Designing a minibinder against a Parvarchaeum NERD domain-containing protein

A tyrosine stands out at this site on the target, a NERD domain-containing protein from Parvarchaeum. It sits on a helix beside a cluster of leucines, with several acidic side chains nearby. The binder is a helical miniprotein of 75 residues. All structures and effects described here come from computation, and none is an experimental measurement.

Target sequence, possibly one domain of the protein: MAYFYVEPDKKKVDWKKFENDAAEVFEAFDYEVNRDVRFKTTRRFQIDFIASNEKRIFFIDCKDHSYIPPEKEYEFAKMQLLRAKNFKKLKTDSNQKNIIMLVTKYKTNSLLMHKAGIGSILSVDYESLPELLRNIHLYEDELFTF

Starting binder: SEEELRERLEEAKLAHLQAHLGLIQARARFGNPEYKREFRRVNGHSLEEQAQRYEAQMEEHRREVAELRARLAAQ

A model of the two together, with the target as the first chain:
């Protein structure tokens, strides 16, 4: 019989480990990672991590739910876009491409979320993340950016 | 019309991106024997064949994007 009871402390530890594991993948691809980025503009915001190099800035929101309905996934993407746009209000303009990404712990049906109003946003399961980053230069021009 | 061509171009670009990301997702699992067995059981063809189908779709949509861009430039 499957047993799904999880102690709150174990769940917190697993969530933090997943975030760090995702950040380490970006570091293995030579991105500089800034974790737990907190800032204030119109209100207080928190971004799980930001991964950047000379060409790109990824604004990452990590989700470790076993299932995320498509409507909820869209809401997460909209909120991450809001966070990223507000972060950029505090920074000098750069020529880096701004990329919004959700990183999920479990497999999704598609690596892409497309919706009028936010465009084509990456929603990437952890297992696919290394191959996706290896190939980013081949498809990045088709992704939503701001 | 020009508006129709631009709409078709955006649809073709999206289709190309979807196929490319499908290929990426498939390739990420080439080294996973449990996933490959389940994929074949559920879909009736191999993960490698699915990747080949995504590659063909990418090429088809790449050509479509190029054609639509040329038609728009001619307007």
């Amino acid at each position: 019989m499957a047993y799904f009871y999880v102690e709150p402390d174990k769940k917190k530890v697993d969530w933090k480990k997943f975030e760090n594991d995702a950040a380490e993948v970006f570091e293995a691809f030579d991105y500089e990672v800034n974790r737990d980025v907190r800032f204030k503009t119109t209100r207080r915001f928190q971004i799980d991590f930001i991964a950047s190099n000379e060409k790109r800035i990824f604004f990452i929101d990590c989700k470790d739910h076993s299932y995320i309905p498509p409507e909820k996934e869209y809401e997460f993407a909209k909120m991450q876009l809001l966070r990223a746009k507000n972060f950029k209000k505090l920074k000098t303009d750069s020529n880096q491409k701004n990329i919004i990404m959700l990183v999920t712990k479990y497999k999704t049906n598609s690596l892409l979320m497309h919706k009028a109003g936010i465009g084509s946003i990456l929603s990437v399961d952890y297992e696919s993340l290394p191959e996706l980053l290896r190939n980013i230069h081949l498809y990045e021009d088709e992704l939503f950016t701001f | 019309s020009e508006e129709e061509l631009r709409e078709r171009l955006e649809e073709a670009k999206l289709a190309h991106l979807q196929a490319h990301l499908g290929l990426i997702q498939a390739r990420a699992r080439f080294g996973n024997p449990e996933y490959k067995r389940e994929f074949r059981r559920v879909n009736g063809h191999s993960l490698e064949e699915q990747a080949q189908r995504y590659e063909a779709q990418m090429e088809e949509h790449r050509r479509e994007v190029a054609e639509l861009r040329a038609r728009l430039a001619a307007q």

The tyrosine is the target's Y139. The binder lays its first helix across the site, touching Y139 with L17, H20, L21 and I24. Each mutant below carries one change to the binder and is compared with the parent sequence, meaning the best design so far, initially the starting binder. Residues numbered above 100 always belong to the target.

1. A28N is predicted to be damaging. In the parent sequence, A28 on the binder's first helix rests its methyl group against the target's S128. The mutant has no reliably modelled position on the target, so its contacts cannot be read. Asparagine is larger than alanine and may not fit so close an approach.

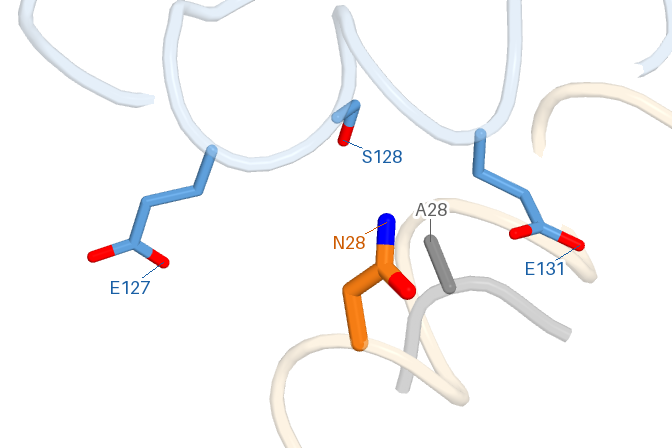
A28N near target residues E127, S128 and E131, with the old side chain in gray, the new one in orange and the target's residues in blue. Here and below, any dashes link polar atoms that lie close in one sampled model; some don't hold up in repeat predictions, and the text doesn't count them.

2. With I24V, the binder is predicted to bind worse. I24 lies among the target's L111, E131, L132 and Y139. Valine keeps the branched, nonpolar character but is one carbon shorter, and the complex becomes uncertain. The full shape of isoleucine is probably needed to fill this space.

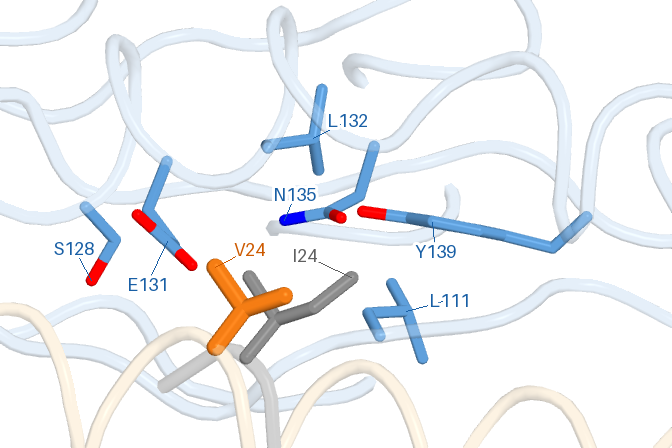
I24V with target residues L111, E131, L132 and Y139.

3. Y35F, on the binder's second helix, is predicted to be harmful. Y35 leans against the target's K107, and phenylalanine removes only its hydroxyl group. No dependable binding mode emerges. Since the tyrosine shows no hydrogen bond to the target, the contacts do not explain the loss.

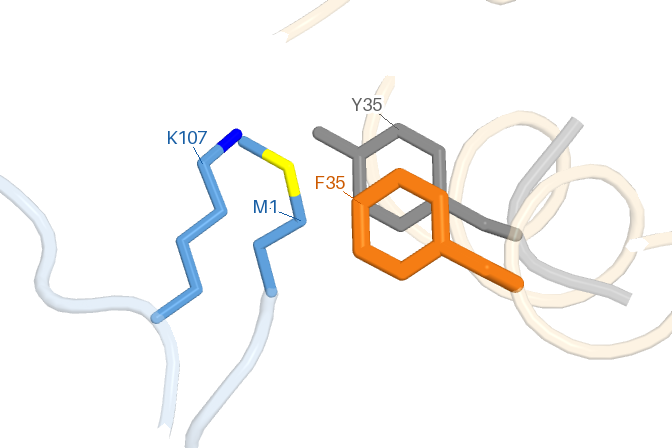
Y35F with target residues M1 and K107.

4. The change L14D is predicted to be damaging. L14, early in the first helix, contacts H114 on a target strand, whereas the mutant cannot be placed with confidence. Aspartate is short, charged and a poor helix former, so it is likely a weak substitute for leucine against the histidine ring.

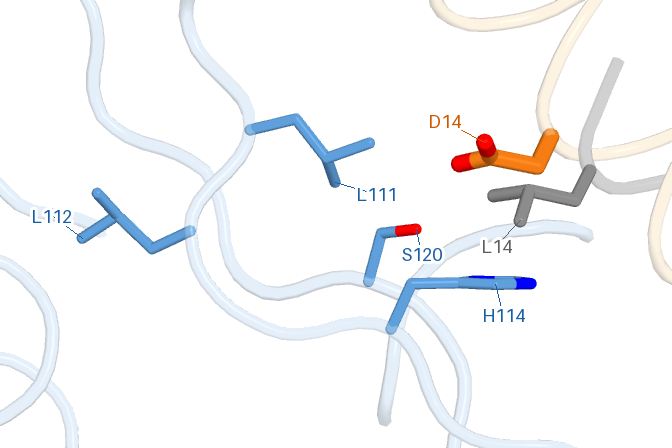
L14D with target residues L111, L112, H114 and S120.

5. L17A is predicted to bind worse. L17 reaches the target's L112, Y139, E142 and L143, spanning strand, helix and loop. With alanine, the binding arrangement is unresolved. A methyl group presumably leaves most of this largely hydrophobic patch uncovered.

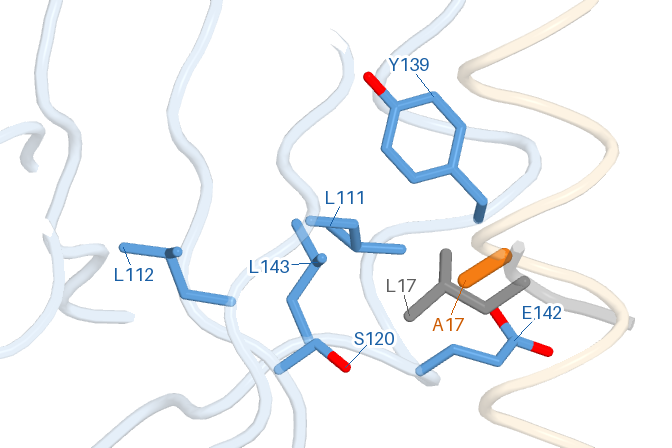
L17A with target residues L112, Y139, E142 and L143.

6. R29D is predicted to be severely damaging. Near the end of the first helix, R29 forms salt bridges with the target's D125 and E127 and a hydrogen bond with S128. The mutant yields no trustworthy complex. Aspartate lacks both the reach and the positive charge of arginine, and would be expected to repel the acidic patch.

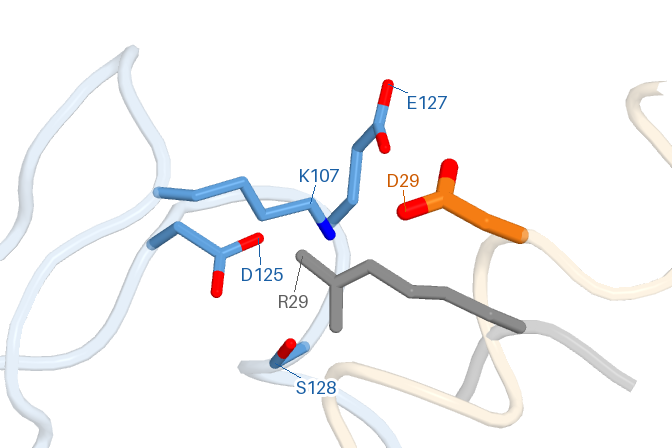
R29D with target residues D125, E127 and S128.

7. Tryptophan at position 14, L14W, is predicted to be harmful. A large aromatic ring might in principle stack on the target's H114, where leucine lies, but the modelling settles on no clear arrangement. Taken with L14D, this suggests that the position prefers a nonpolar side chain of moderate size.

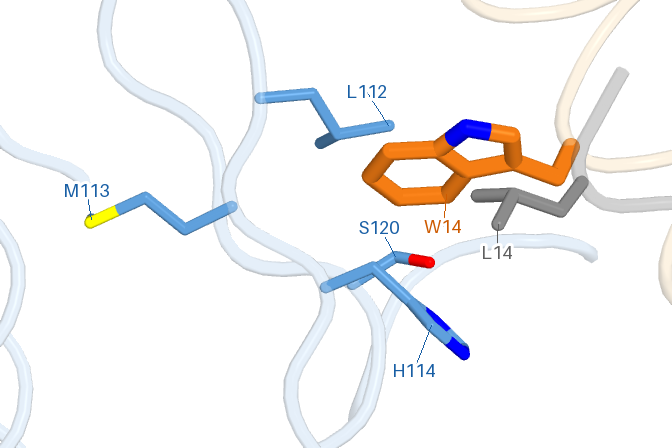
L14W with target residues L112, M113, H114 and S120.

8. The mutant Q25M is predicted to bind worse. Q25, on the first helix, touches the target's L111 and hydrogen-bonds to the backbone of T108 in a loop. The mutant's placement is uncertain. Methionine has a similar length but no comparable polar tip, which may be what this loop requires.

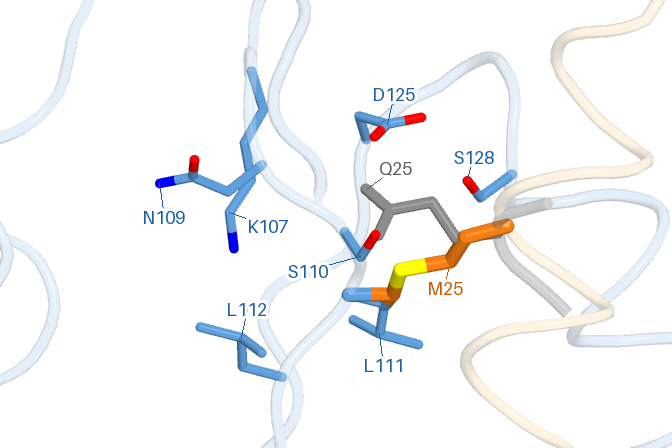
Q25M with target residues K107, N109, L111 and D125.

9. R29Q is predicted to be very harmful. Glutamine can donate hydrogen bonds but cannot replace the arginine's salt bridges to the target's D125 and E127, and no credible complex is found. A neutral residue thus fares badly, as an acidic one does, pointing to a need for the long, positively charged side chain itself.

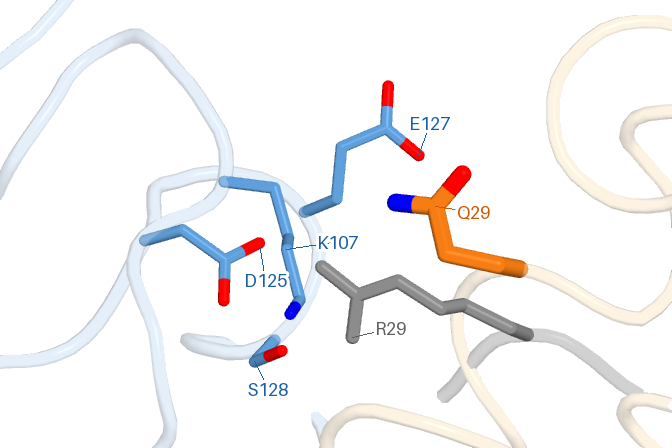
R29Q with target residues K107, D125, E127 and S128.

10. With A28K, the binder is predicted to bind far worse. Lysine replaces the small contact with the target's S128, and the binder has no well-defined position. Although the acidic E127 and E131 are nearby, any attraction to them seems to be outweighed by a lack of room.

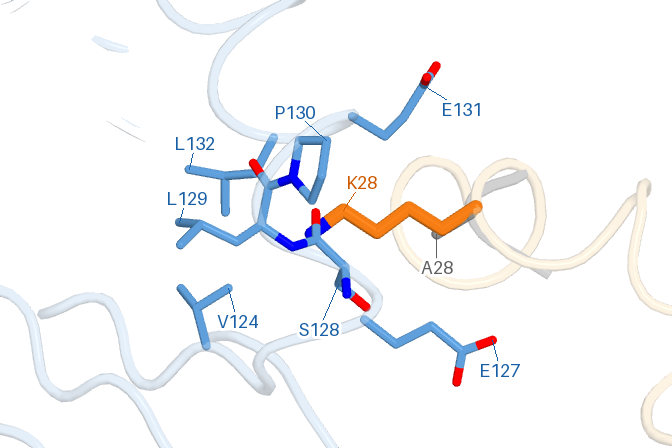
A28K, laid onto the pose of the parent sequence, with target residues E127, S128, E131 and L132.

11. L17G is predicted to be damaging. Glycine removes the whole side chain that meets the target's L112, Y139, E142 and L143, leaving the mode of binding in doubt. It also tends to loosen helices, but alanine favors helices and is damaging too, so lost hydrophobic bulk is the likelier common cause.

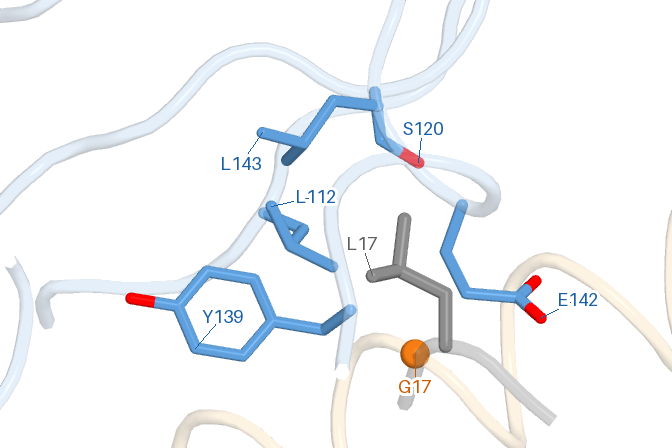
L17G with target residues L112, Y139, E142 and L143.

12. H20G is predicted to be strongly advantageous. H20, midway along the first helix, presses against the target's L138 and Y139, while glycine only grazes Y139. Elsewhere, the binder's K13 gains contact with E142, and its H16 now packs against Y139 and E142. Its L21 loses Y139, and N32 loses a hydrogen bond to E127. Removing the ring plausibly lets the helix settle more comfortably around the tyrosine. This mutant becomes the parent sequence.

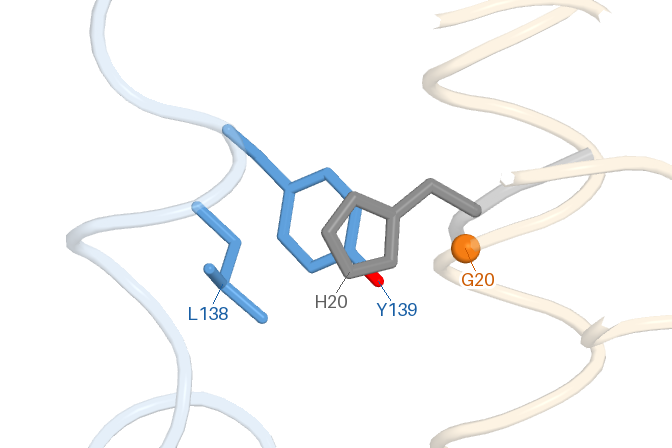
H20G with target residues L138 and Y139.

13. E10L is predicted to be harmful. E10, early in the first helix, has no consistent contact with the target, and leucine merely brushes H114. The contacts offer little explanation, though an exposed hydrophobic group with almost nothing to cover may be a liability. E10 stays.

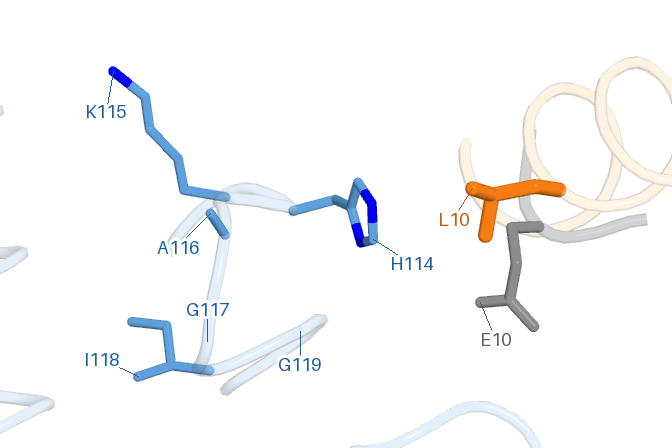
E10L with target residues H114, K115, A116 and G117.

14. The change L21M is predicted to be helpful. In the current parent sequence, L21 touches L112 and L122 on the target's strands. Methionine gives up L112, keeps L122 and reaches L111, L132 and Y139. Its longer, flexible, unbranched chain appears to fit further into the hydrophobic cluster. The parent sequence now carries both H20G and L21M.

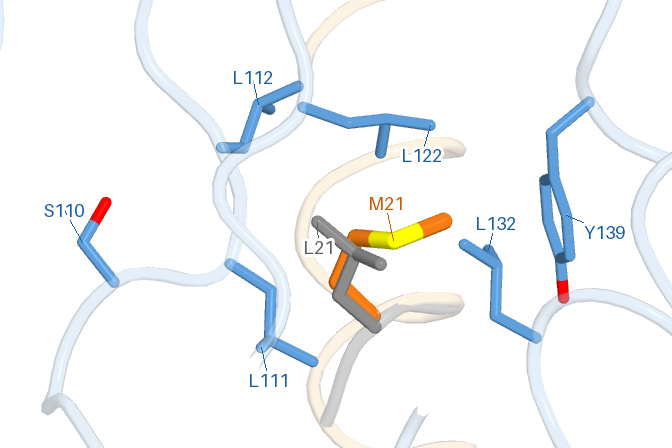
L21M with target residues L111, L112, L122, L132 and Y139.

15. Q25E is predicted to be tolerated, with essentially no gain or loss. Both side chains lie against the target's K107 and L111. Glutamate trades the hydrogen bond to the T108 backbone for a salt bridge with K107, and the binder's Y35 loses touch with that lysine. One polar interaction apparently compensates for another, an option methionine lacks. The parent sequence keeps Q25.

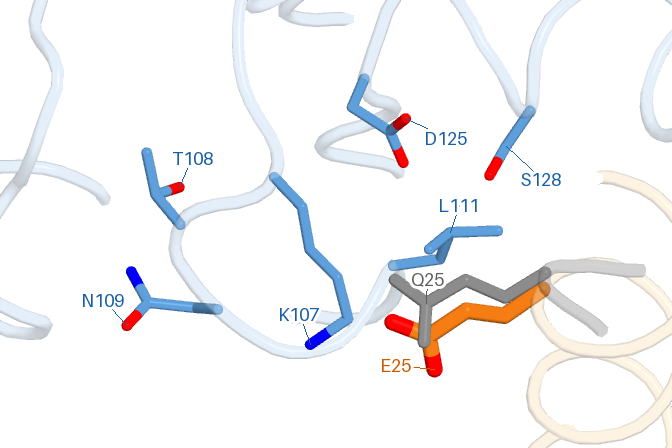
Q25E with target residues K107, T108 and L111.

16. G20K is predicted to bind much worse. Glycine makes only glancing contact with the target's Y139, and with lysine the complex can no longer be modelled reliably. Glycine outperforms both histidine and lysine here, which suggests that the position's job is to leave space for the target. G20 is retained.

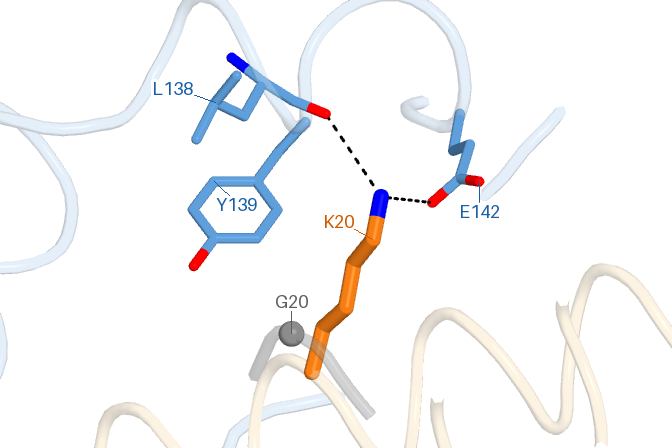
G20K with target residues L138, Y139 and E142.

17. M58F, on the binder's third helix, is predicted to be highly damaging. Methionine and phenylalanine both contact the target's Y139. In the mutant, the backbone of G20 gains a hydrogen bond to Y139, and the binder's R69 gains a salt bridge with E142. However, H16 no longer packs against Y139 or E142, and M21 loses L132. The rigid ring may disturb the fit around the tyrosine by more than the new polar bonds can repay.

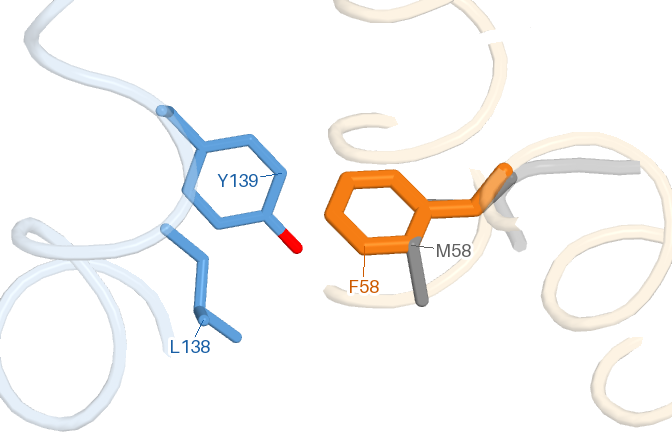
M58F with target residues L138 and Y139.

18. With I24H, the binder is predicted to bind worse. Histidine keeps the target's E131, L132 and Y139, adds N135 and hydrogen-bonds to Y139, but loses L111. The binder's E10 picks up A116 and the G117 backbone, and K13 bonds to the D141 backbone. Meanwhile M21 loses L111, L132 and Y139. As with valine, the likely problem is poorer filling of the hydrophobic center.

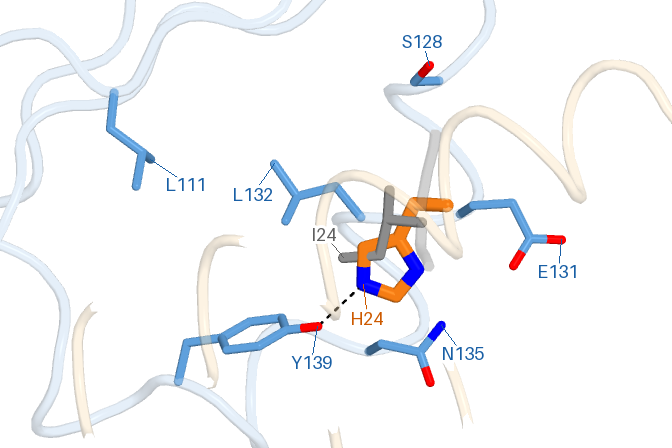
I24H with target residues L111, E131, L132, N135 and Y139.

19. A28M is predicted to be very harmful. Methionine replaces the alanine facing the target's S128, and no convincing placement results. Polar, charged and nonpolar replacements all lose ground here, the longer ones most, so size is the probable constraint.

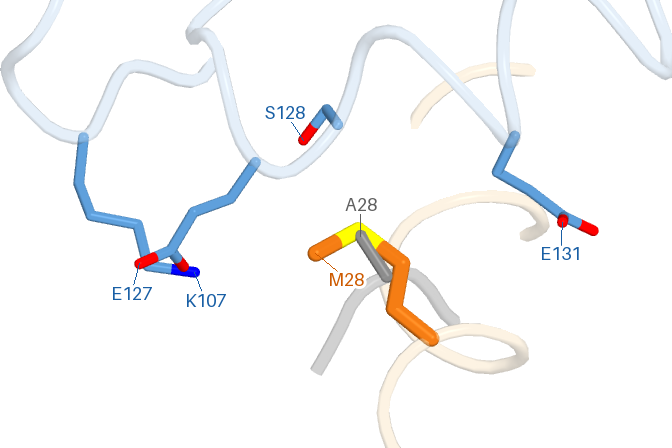
A28M with target residues K107, E127, S128 and E131.

The best design overall is the starting binder with H20G and L21M. It is predicted to bind far better than the start, and its interface is modelled with confidence.

Final binder: SEEELRERLEEAKLAHLQAGMGLIQARARFGNPEYKREFRRVNGHSLEEQAQRYEAQMEEHRREVAELRARLAAQ

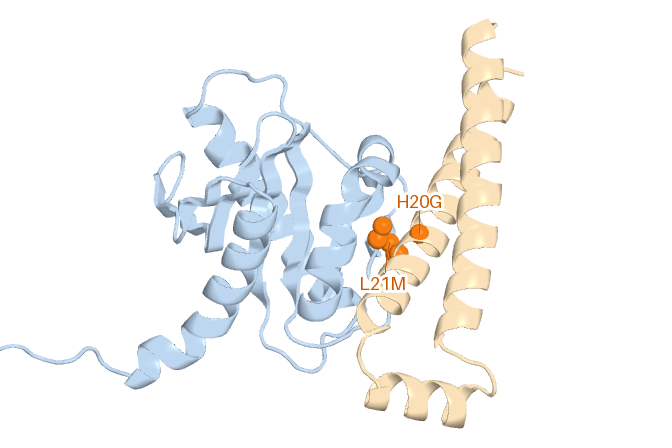
The final complex, with the target in pale blue, the binder in pale orange and the side chains that differ from the start as orange spheres.

For this target, the predictions favor a helix that covers the hydrophobic cluster while leaving room around Y139. Binder positions 17, 21 and 24 carry the center of the interface, best as leucine, methionine and isoleucine among the residues tried. Position 14 favors leucine against H114. Positions 20 and 28 favor very small residues, glycine beside Y139 and alanine against S128. Around the tyrosine, the binder's H16 and flexible M58 complete the packing, with K13 and H16 meeting E142.

At the polar end of the site, the predictions favor arginine at position 29 for the target's D125 and E127, glutamine or glutamate at 25 for the loop containing K107 and T108, and tyrosine at 35. They argue against adding bulk at 20 or 28, trimming 17 or 24, removing the positive charge at 29, and placing tryptophan or aspartate at 14, leucine at 10 or phenylalanine at 58. They also suggest avoiding new polar bonds that come at the cost of hydrophobic packing around Y139.